# Redesigning a minibinder for an MmcQ/YjbR family protein

The target, an MmcQ/YjbR family DNA-binding protein from Gemmataceae: MPDADPLAPTETALRDLAMTYPGATEDFPWGHRAIKVKAKIFLILALNDGKLSVTMKLPDSGRYALTQRYAQPTGYGLGKSGWVTCTFHPTDDPPMDLLEEWIEESYRTIAPKKLVLALNARLGGAEPPLAPPPPPAVKKAPAAKKPKAKAAAKPRKKK

The starting binder, 65 residues with three helices: MTEEERDEAEDLMVILVAILRMGRLRARTRRRARRLLREGASEPEPSIEELRAFRRMMAEAAAEQ

A model of the two together, with the target as the first chain:
């Protein structure tokens, strides 16, 4: 009987996406999964009692995110800095496309400018001095910096 | 406060609030966290030294159990 937590696959998918960004590392402060870039947190994922919490810094998308039932300012004043926490219950259907866009926004907000520029160059088809190339993703239009499904569509095997 | 310290303080605040929302904290530790994150009134935000001290306390508590 597969008794896995209903939202565990969602947490894993979001974590795996976040770990593809340049310089992303993972830490578990007090059991909470924190994804960092250059020692700064850009994503926190917590799964407890079947609920999934997703915390991100959203200076651009935060106003839209806060119109959603599952999203609230992170609290204790952090909302003034753009921090938003989304909480999903076991029967919810998390909006994966939005969450993926928001994770990229959070990364771009937190990461040092050099790494954001490297990400832009990678997405634009330029070859920055990065050791690991991205998956075969260089099919996109050059000016398309839409965070978007393109990144999600590219992790598949070659066609 | 330096930019580096400001960044560190933000990180410590974010993880502390996440723990308060979803973490399993003993009542004693939860009370300490709420006092540190004090809202309202004219009290200033926690200093980086206070946040670092709290992080050390949390690490010691986790090591016990």
């Amino acid at each position: 009987m597969p008794d896995a937590d209903p939202l565990a696959p969602t947490e894993t998918a979001l974590r795996d996406l976040a770990m593809t960004y340049p310089g992303a590392t993972e830490d578990f402060p007090w059991g909470h999964r924190a994804i960092k870039v250059k020692a700064k947190i850009f994503l926190i994922l917590a799964l407890n009692d079947g609920k999934l919490s997703v915390t991100m810094k959203l200076p651009d998308s935060g106003r839209y995110a806060l119109t959603q039932r599952y999203a609230q300012p992170t609290g204790y004043g952090l909302g003034k800095s753009g921090w938003v926490t989304c909480t999903f219950h076991p029967t919810d259907d998390p909006p994966m496309d939005l969450l993926e866009e928001w994770i990229e926004e959070s990364y771009r907000t937190i990461a040092p400018k050099k790494l954001v520029l490297a990400l832009n160059a990678r997405l634009g088809g330029a070859e920055p001095p990065l050791a690991p190339p991205p998956p075969p993703a260089v099919k996109k239009a050059p000016a398309a910096k839409k965070p978007k499904a393109k990144a999600a569509a590219k992790p598949r095997k070659k066609k | 406060m330096t930019e580096e310290e400001r960044d560190e303080a933000e990180d410590l605040m974010v993880i502390l609030v996440a723990i308060l929302r979803m973490g399993r904290l003993r009542a004693r530790t939860r009370r300490r966290a709420r006092r540190l994150l004090r809202e309202g009134a004219s009290e200033p935000e926690p200093s980086i030294e206070e946040l670092r001290a709290f992080r050390r306390m949390m690490a010691e508590a986790a090591a016990e159990q």

The target site combines strands bearing K40, I41, I44, K57 and W83, helical L78, and loops carrying W30, H32 and Y76. The binder's first helix lies across this surface, while its second reaches target Y76 and its third target W30.

All structures and binding effects here come from computation, not measurement. Each round modifies the best design so far, the incumbent, and is judged against it.

## Round 1: D11N, M13R, M22Q, R24K

Problem: In helix 1, D11 touches target K40 and I41, M13 meets target L78, and M22 lies against target A46, N48, K51 and S53. Loop residue R24 grazes target N48. What do D11N, M13R, M22Q and R24K do?

Solution: Computed binding goes up, and all four are kept. New hydrogen bonds join N11 and R13 to the target backbone at A39 and Y76, and the Q22 side chain to target N48 and S53. K24 rests on target N48. These bonds may help, though no substitution is isolated.

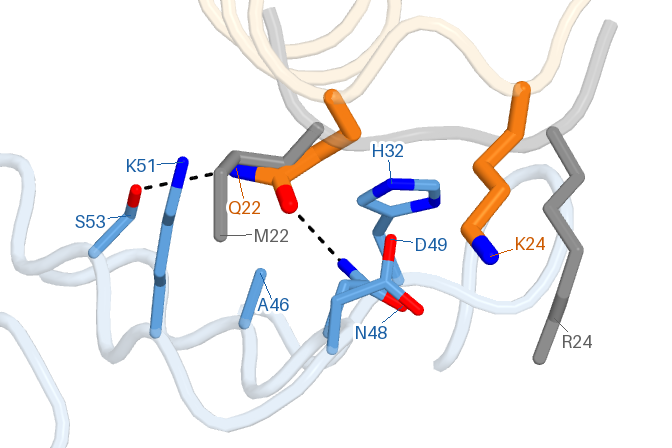
M22Q and R24K near target N48 and S53, with old side chains gray, new ones orange and target residues blue. Throughout, dashed lines are the polar contacts of just the one model drawn; the text counts only contacts that most of the models share.

## Round 2: A18L, K24H

Problem: A18 in helix 1 contacts target I44, and K24 contacts target N48. How do A18L and K24H fare?

Solution: The variant is a far poorer predicted binder and cannot be placed reliably. Leucine may be too bulky here, but histidine could also be responsible.

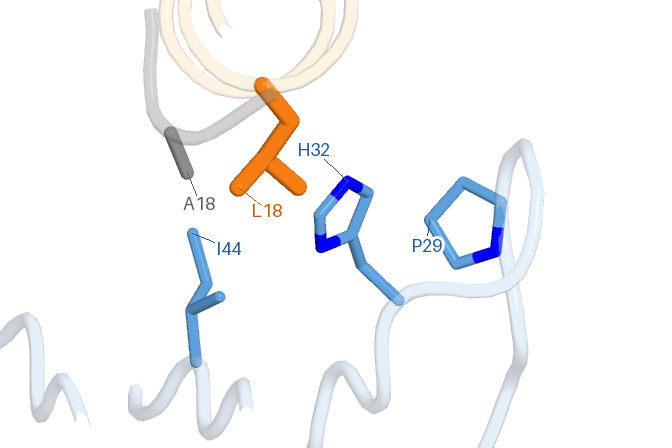
A18L beside target P29, H32 and I44.

## Round 3: I15S, A61V

Problem: I15 in helix 1 sits among target P29, W30, H32 and I44, while A61 in helix 3 has no lasting contact. What follows from I15S and A61V?

Solution: The modelled interaction gets stronger, so both carry forward. S15 still touches target W30 and hydrogen-bonds to target H32, while V61 remains unengaged. A small polar group may suit the histidine, although the pair is only tested together.

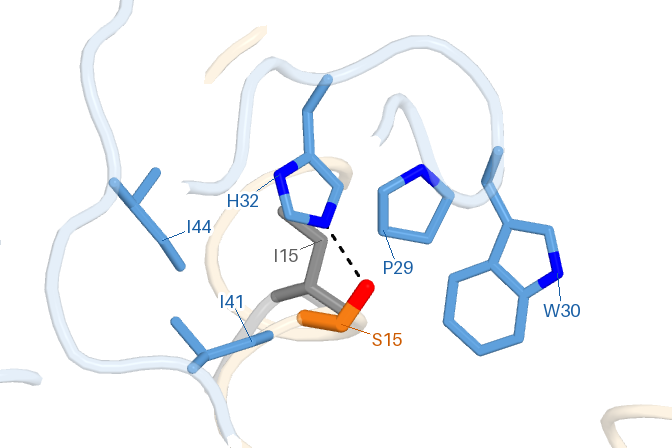
I15S beside target P29, W30 and H32.

## Round 4: V14A

Problem: V14 in helix 1 nestles among target I41, I44, L78 and W83. What does V14A do?

Solution: Computed binding goes down sharply. Alanine reaches only target I41 and W83, probably leaving this hydrophobic pocket underfilled.

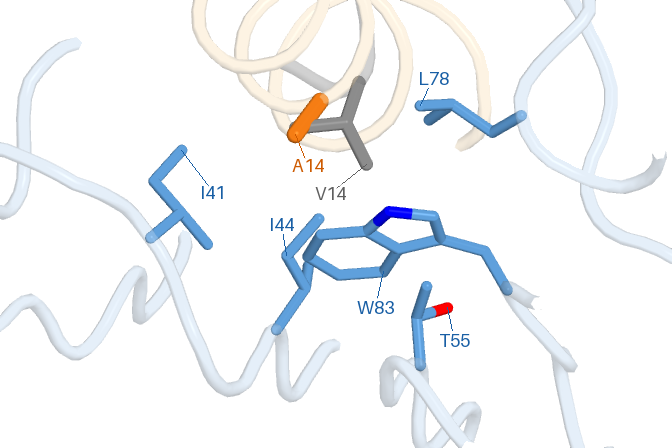
V14A among target I41, I44, L78 and W83.

## Round 5: D7E, L12Y, V14M, R55Y

Problem: In helix 1, D7 forms a salt bridge with target K40, L12 brushes target W30, and V14 occupies its pocket. R55 in helix 3 leans on target W30. What about D7E, L12Y, V14M and R55Y?

Solution: This design is far inferior by the score. The salt bridge and pocket contacts survive, but neither tyrosine engages, the binder shifts, and S15 loses its hydrogen bonds. Methionine's length may contribute.

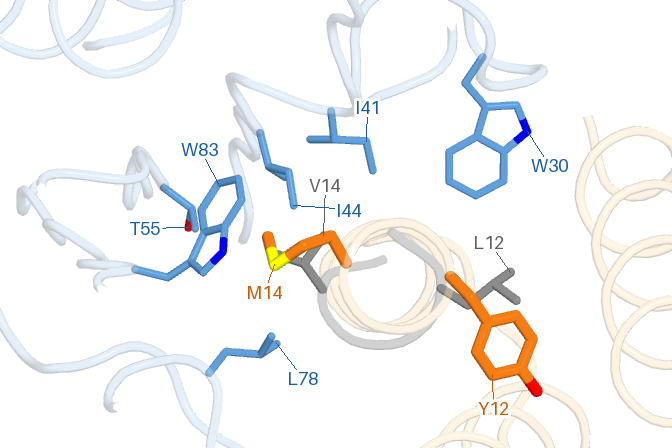
V14M and L12Y with target W30, I44, L78 and W83.

## Round 6: L37E, A41S

Problem: In helix 2, L37 lies against target Y76 and A41 skims target K80. Where do L37E and A41S lead?

Solution: They are predicted to diminish binding greatly, and no dependable arrangement emerges. A charged glutamate plausibly suits the aromatic ring less than leucine does.

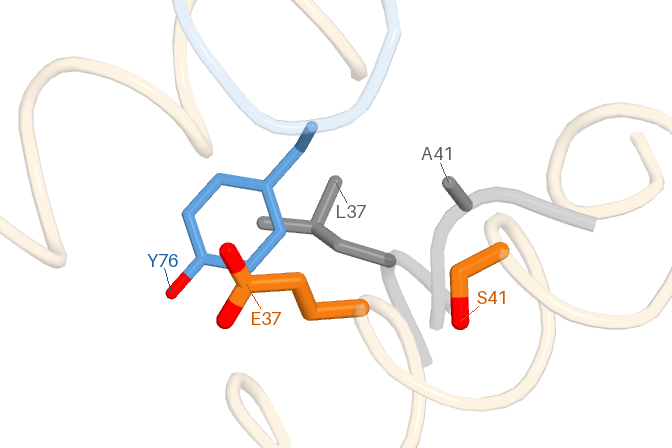
L37E and A41S near target Y76, with the variant overlaid on the earlier pose.

## Round 7: R21E

Problem: R21, late in helix 1, hydrogen-bonds to target T87. What happens when R21E reverses its charge?

Solution: The modelled interaction gets much weaker. E21 bonds to the backbone of target G75 instead, and V14 loses target I41. Arginine's reach or charge may matter here.

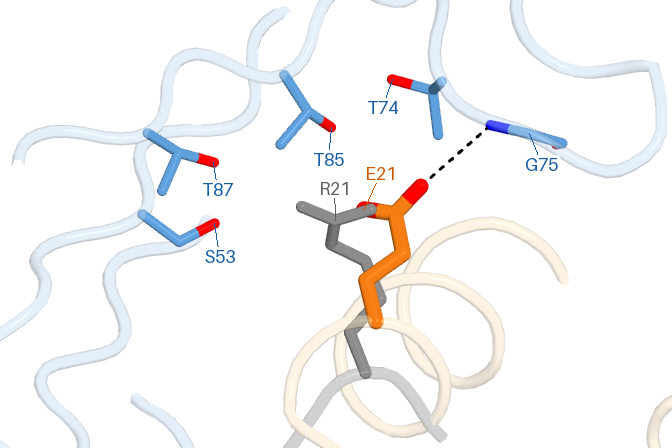
R21E near target G75, T85 and T87.

## Round 8: N11H, R13K

Problem: N11 bonds to the target backbone at A39 and I41, and R13 at Y76. How do N11H and R13K compare?

Solution: Computed binding drops steeply. K13 keeps arginine's contacts, while H11 adds target W83 and I110 but loses the A39 bond. Asparagine's amide may match this backbone more closely, though lysine's share is unknown.

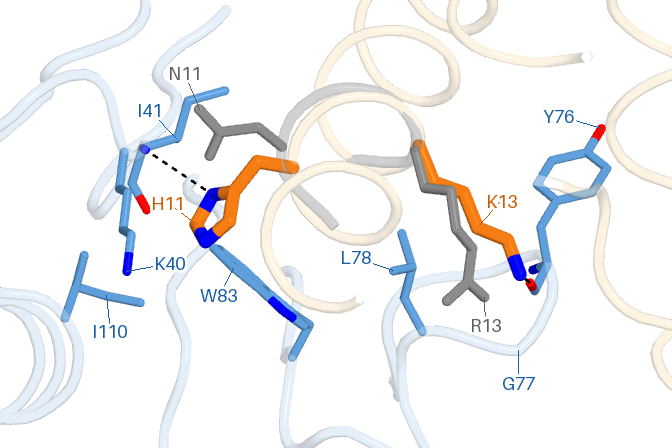
N11H and R13K with target K40, I41, Y76 and W83.

## Round 9: R34I

Problem: R34 in helix 2 only grazes target Y76. What does R34I bring?

Solution: It gives a better predicted binder, the new incumbent. I34 is equally peripheral, but binder R38 now meets target Y76, and binder V61 and Q65 meet target W30, while S15 loses its bonds to target H32. The benefit may be indirect.

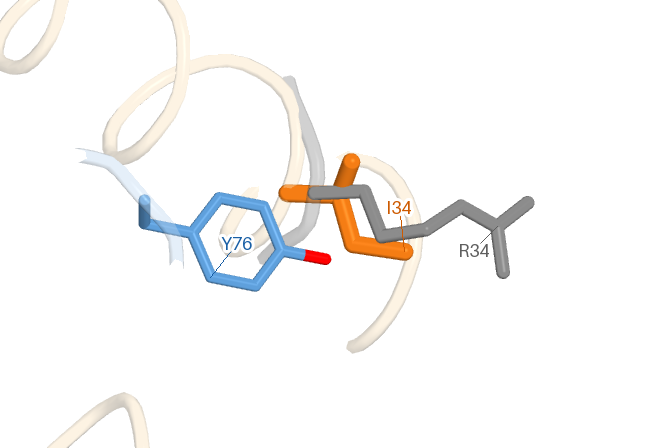
R34I beside target Y76.

## Round 10: E10L, A41H

Problem: E10 in helix 1 forms a salt bridge with target K57 and a hydrogen bond with target W83. A41 now rests on target Y76. What comes of E10L and A41H?

Solution: By the score, the pair is far inferior. L10 merely brushes target L78 and W83, and H41 has no stable partner. Leucine can make neither polar bond, a likely cost.

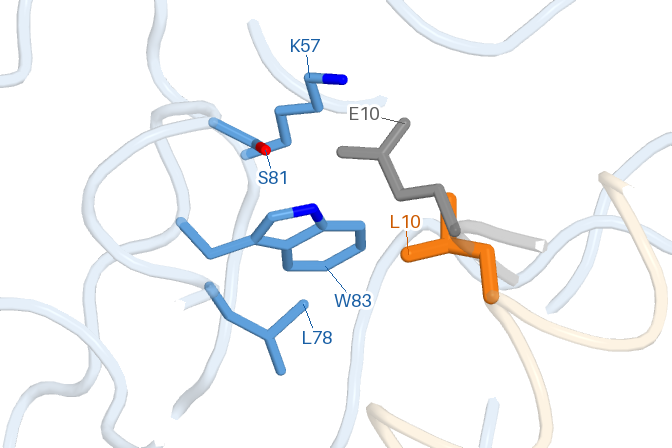
E10L near target K57, L78 and W83.

## Round 11: V17A

Problem: V17 in helix 1 spans target Y76 and L78. How does V17A perform?

Solution: It is predicted to diminish binding markedly. Alanine loses target L78, and binder R38 and A41 leave target Y76, suggesting that valine's bulk supports the surrounding packing.

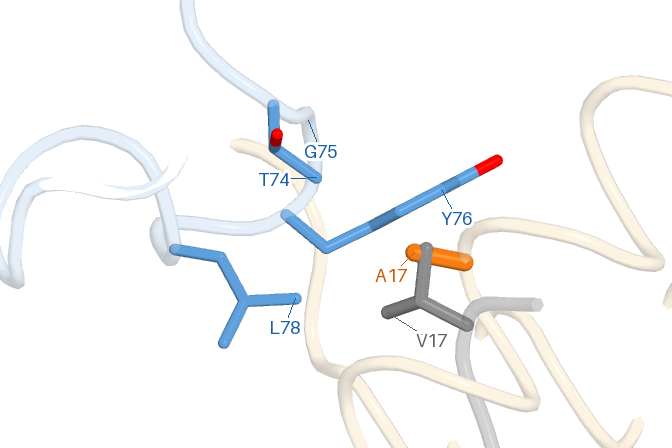
V17A beside target Y76 and L78.

## Round 12: I34E, Q65F

Problem: I34 skims target Y76, and the terminal Q65 both touches and hydrogen-bonds to target W30. What is the effect of I34E and Q65F?

Solution: Computed binding goes down. E34 stays peripheral, and F65 meets the tryptophan without a hydrogen bond. Either the added charge or the missing bond could account for it.

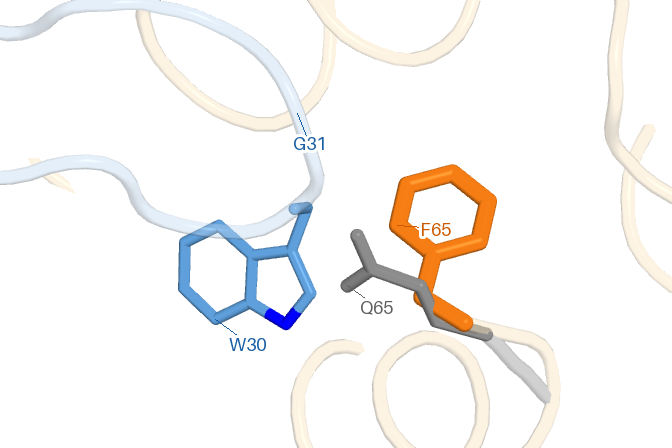
Q65F near target W30 and G31, with the old binder overlaid on the new pose.

## Round 13: V14Y, Q65L

Problem: V14 now contacts target I41, L78 and W83, and Q65 bonds to target W30. What do V14Y and Q65L yield?

Solution: They yield a much poorer predicted binder. Y14 hydrogen-bonds to target W83, but E10 loses both target K57 and W83, perhaps displaced by the large ring. L65 retains only packing.

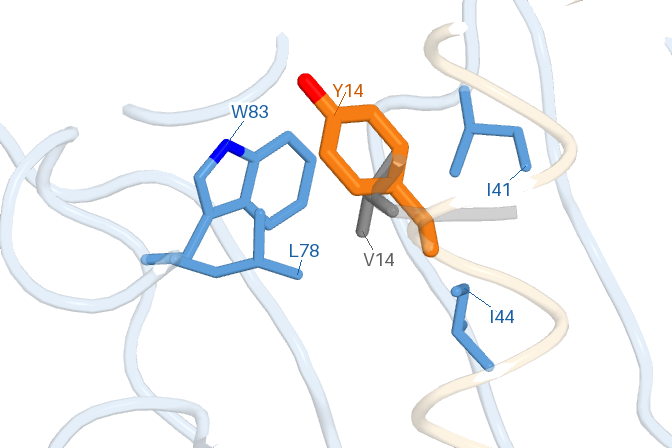
V14Y among target I41, I44, L78 and W83.

## Round 14: E10R, I19T

Problem: E10 pairs with target K57 and W83, while I19, farther along helix 1, touches target W30. Which way do E10R and I19T move the prediction?

Solution: The modelled interaction gets weaker. T19 touches target W30 and H32, but R10 disengages, and D7 loses its salt bridge. Removing glutamate's bonds is again a plausible cause.

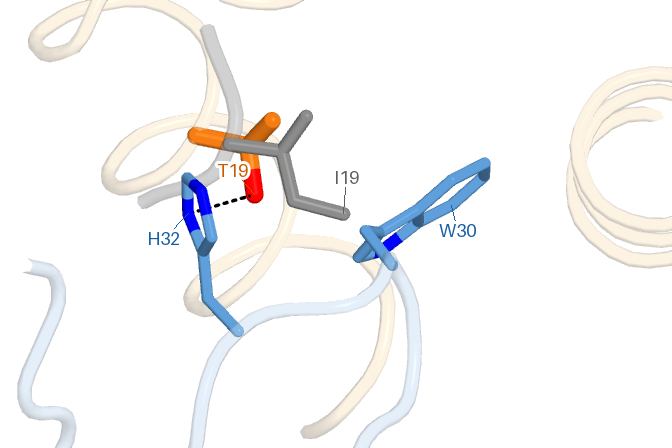
I19T near target W30 and H32, with the old binder overlaid on the new pose.

## Round 15: E10D, R13L, K24E, E64F

Problem: E10 holds target K57 and W83, and R13 target Y76 and L78. Both K24 and helix 3's E64 lie against target W30. How do E10D, R13L, K24E and E64F turn out?

Solution: Computed binding falls a long way. Without a trustworthy placement, contacts cannot explain why.

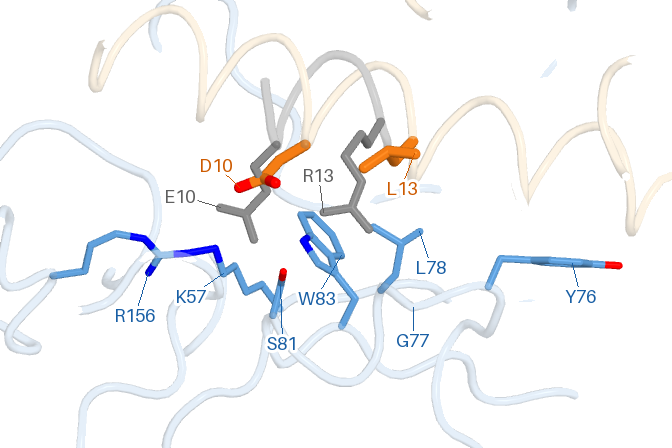
E10D and R13L with target K57, Y76, L78 and W83.

## Round 16: L25V

Problem: L25, in the loop after helix 1, rests on target W30. What does L25V change?

Solution: The variant is far inferior by the score. V25 makes no lasting contact, and binder L20 leaves target Y76. Valine is probably too short to reach the tryptophan.

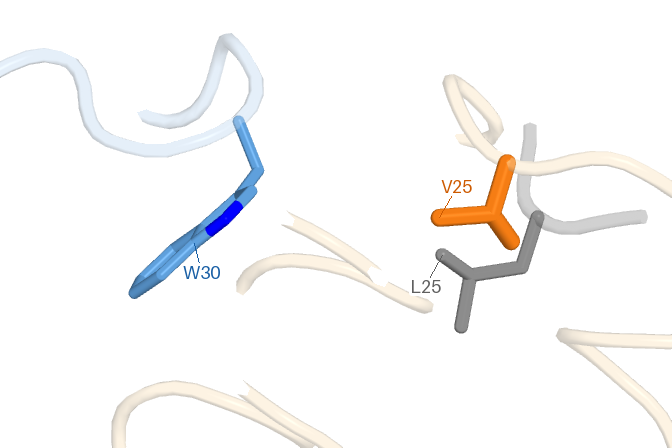
L25V beside target W30.

## Round 17: E10D, V14L, L20A, R21S

Problem: Along helix 1, E10 bonds to target K57 and W83, V14 fills its pocket, L20 meets target Y76, and R21 now just brushes target S53, T85 and T87. What results from E10D, V14L, L20A and R21S?

Solution: The modelled interaction gets far weaker, and the binder shifts. D10 disengages and A20 scarcely reaches target Y76, although L14 stays in the pocket and S21 bonds to target N48. Shortened side chains and a crowded pocket may both contribute.

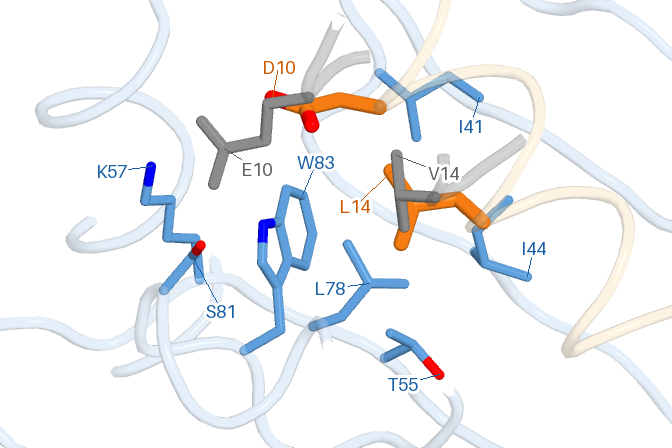
V14L and E10D with target I44, K57, L78 and W83.

## The final design

The best design comes from round 9 and carries D11N, M13R, I15S, M22Q, R24K, R34I and A61V. It is a far better predicted binder than the start, with a confidently modelled interface.

Its sequence: MTEEERDEAENLRVSLVAILRQGKLRARTRRRAIRLLREGASEPEPSIEELRAFRRMMAEVAAEQ

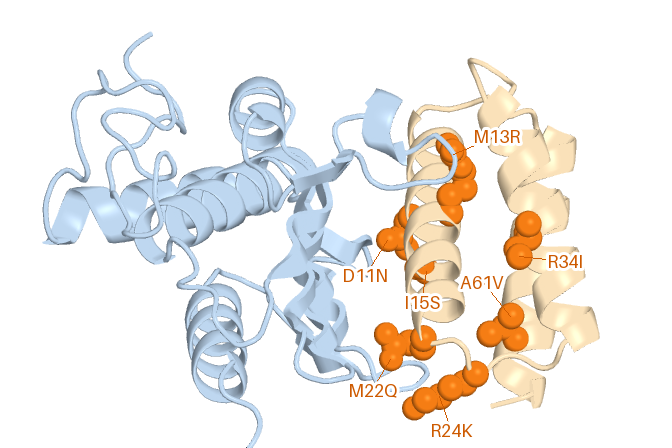
The final complex, with the target pale blue, the binder pale orange and substituted side chains as orange spheres.

## What this target wants

The predictions favor a closely fitted hydrophobic face on helix 1: valine at 14 against target I41, L78 and W83, valine at 17 against target Y76 and L78, and probably a small residue at 18. Around it they favor polar side chains, with E10 for target K57 and W83, N11 and R13 for the target backbone, and arginine over glutamate at 21. The evidence for positions 10, 11, 13 and 18 comes from combined substitutions.

They also favor covering two aromatic target residues, W30 with binder L25 and the end of the chain, and Y76 with binder L20 and helix 2, where isoleucine is preferred to arginine at 34.

To preserve predicted binding, avoid shrinking binder positions 14, 17 or 25, or making 21 acidic. Less certainly, avoid enlarging 14 or 18, charging 37, or replacing E10, even with aspartate.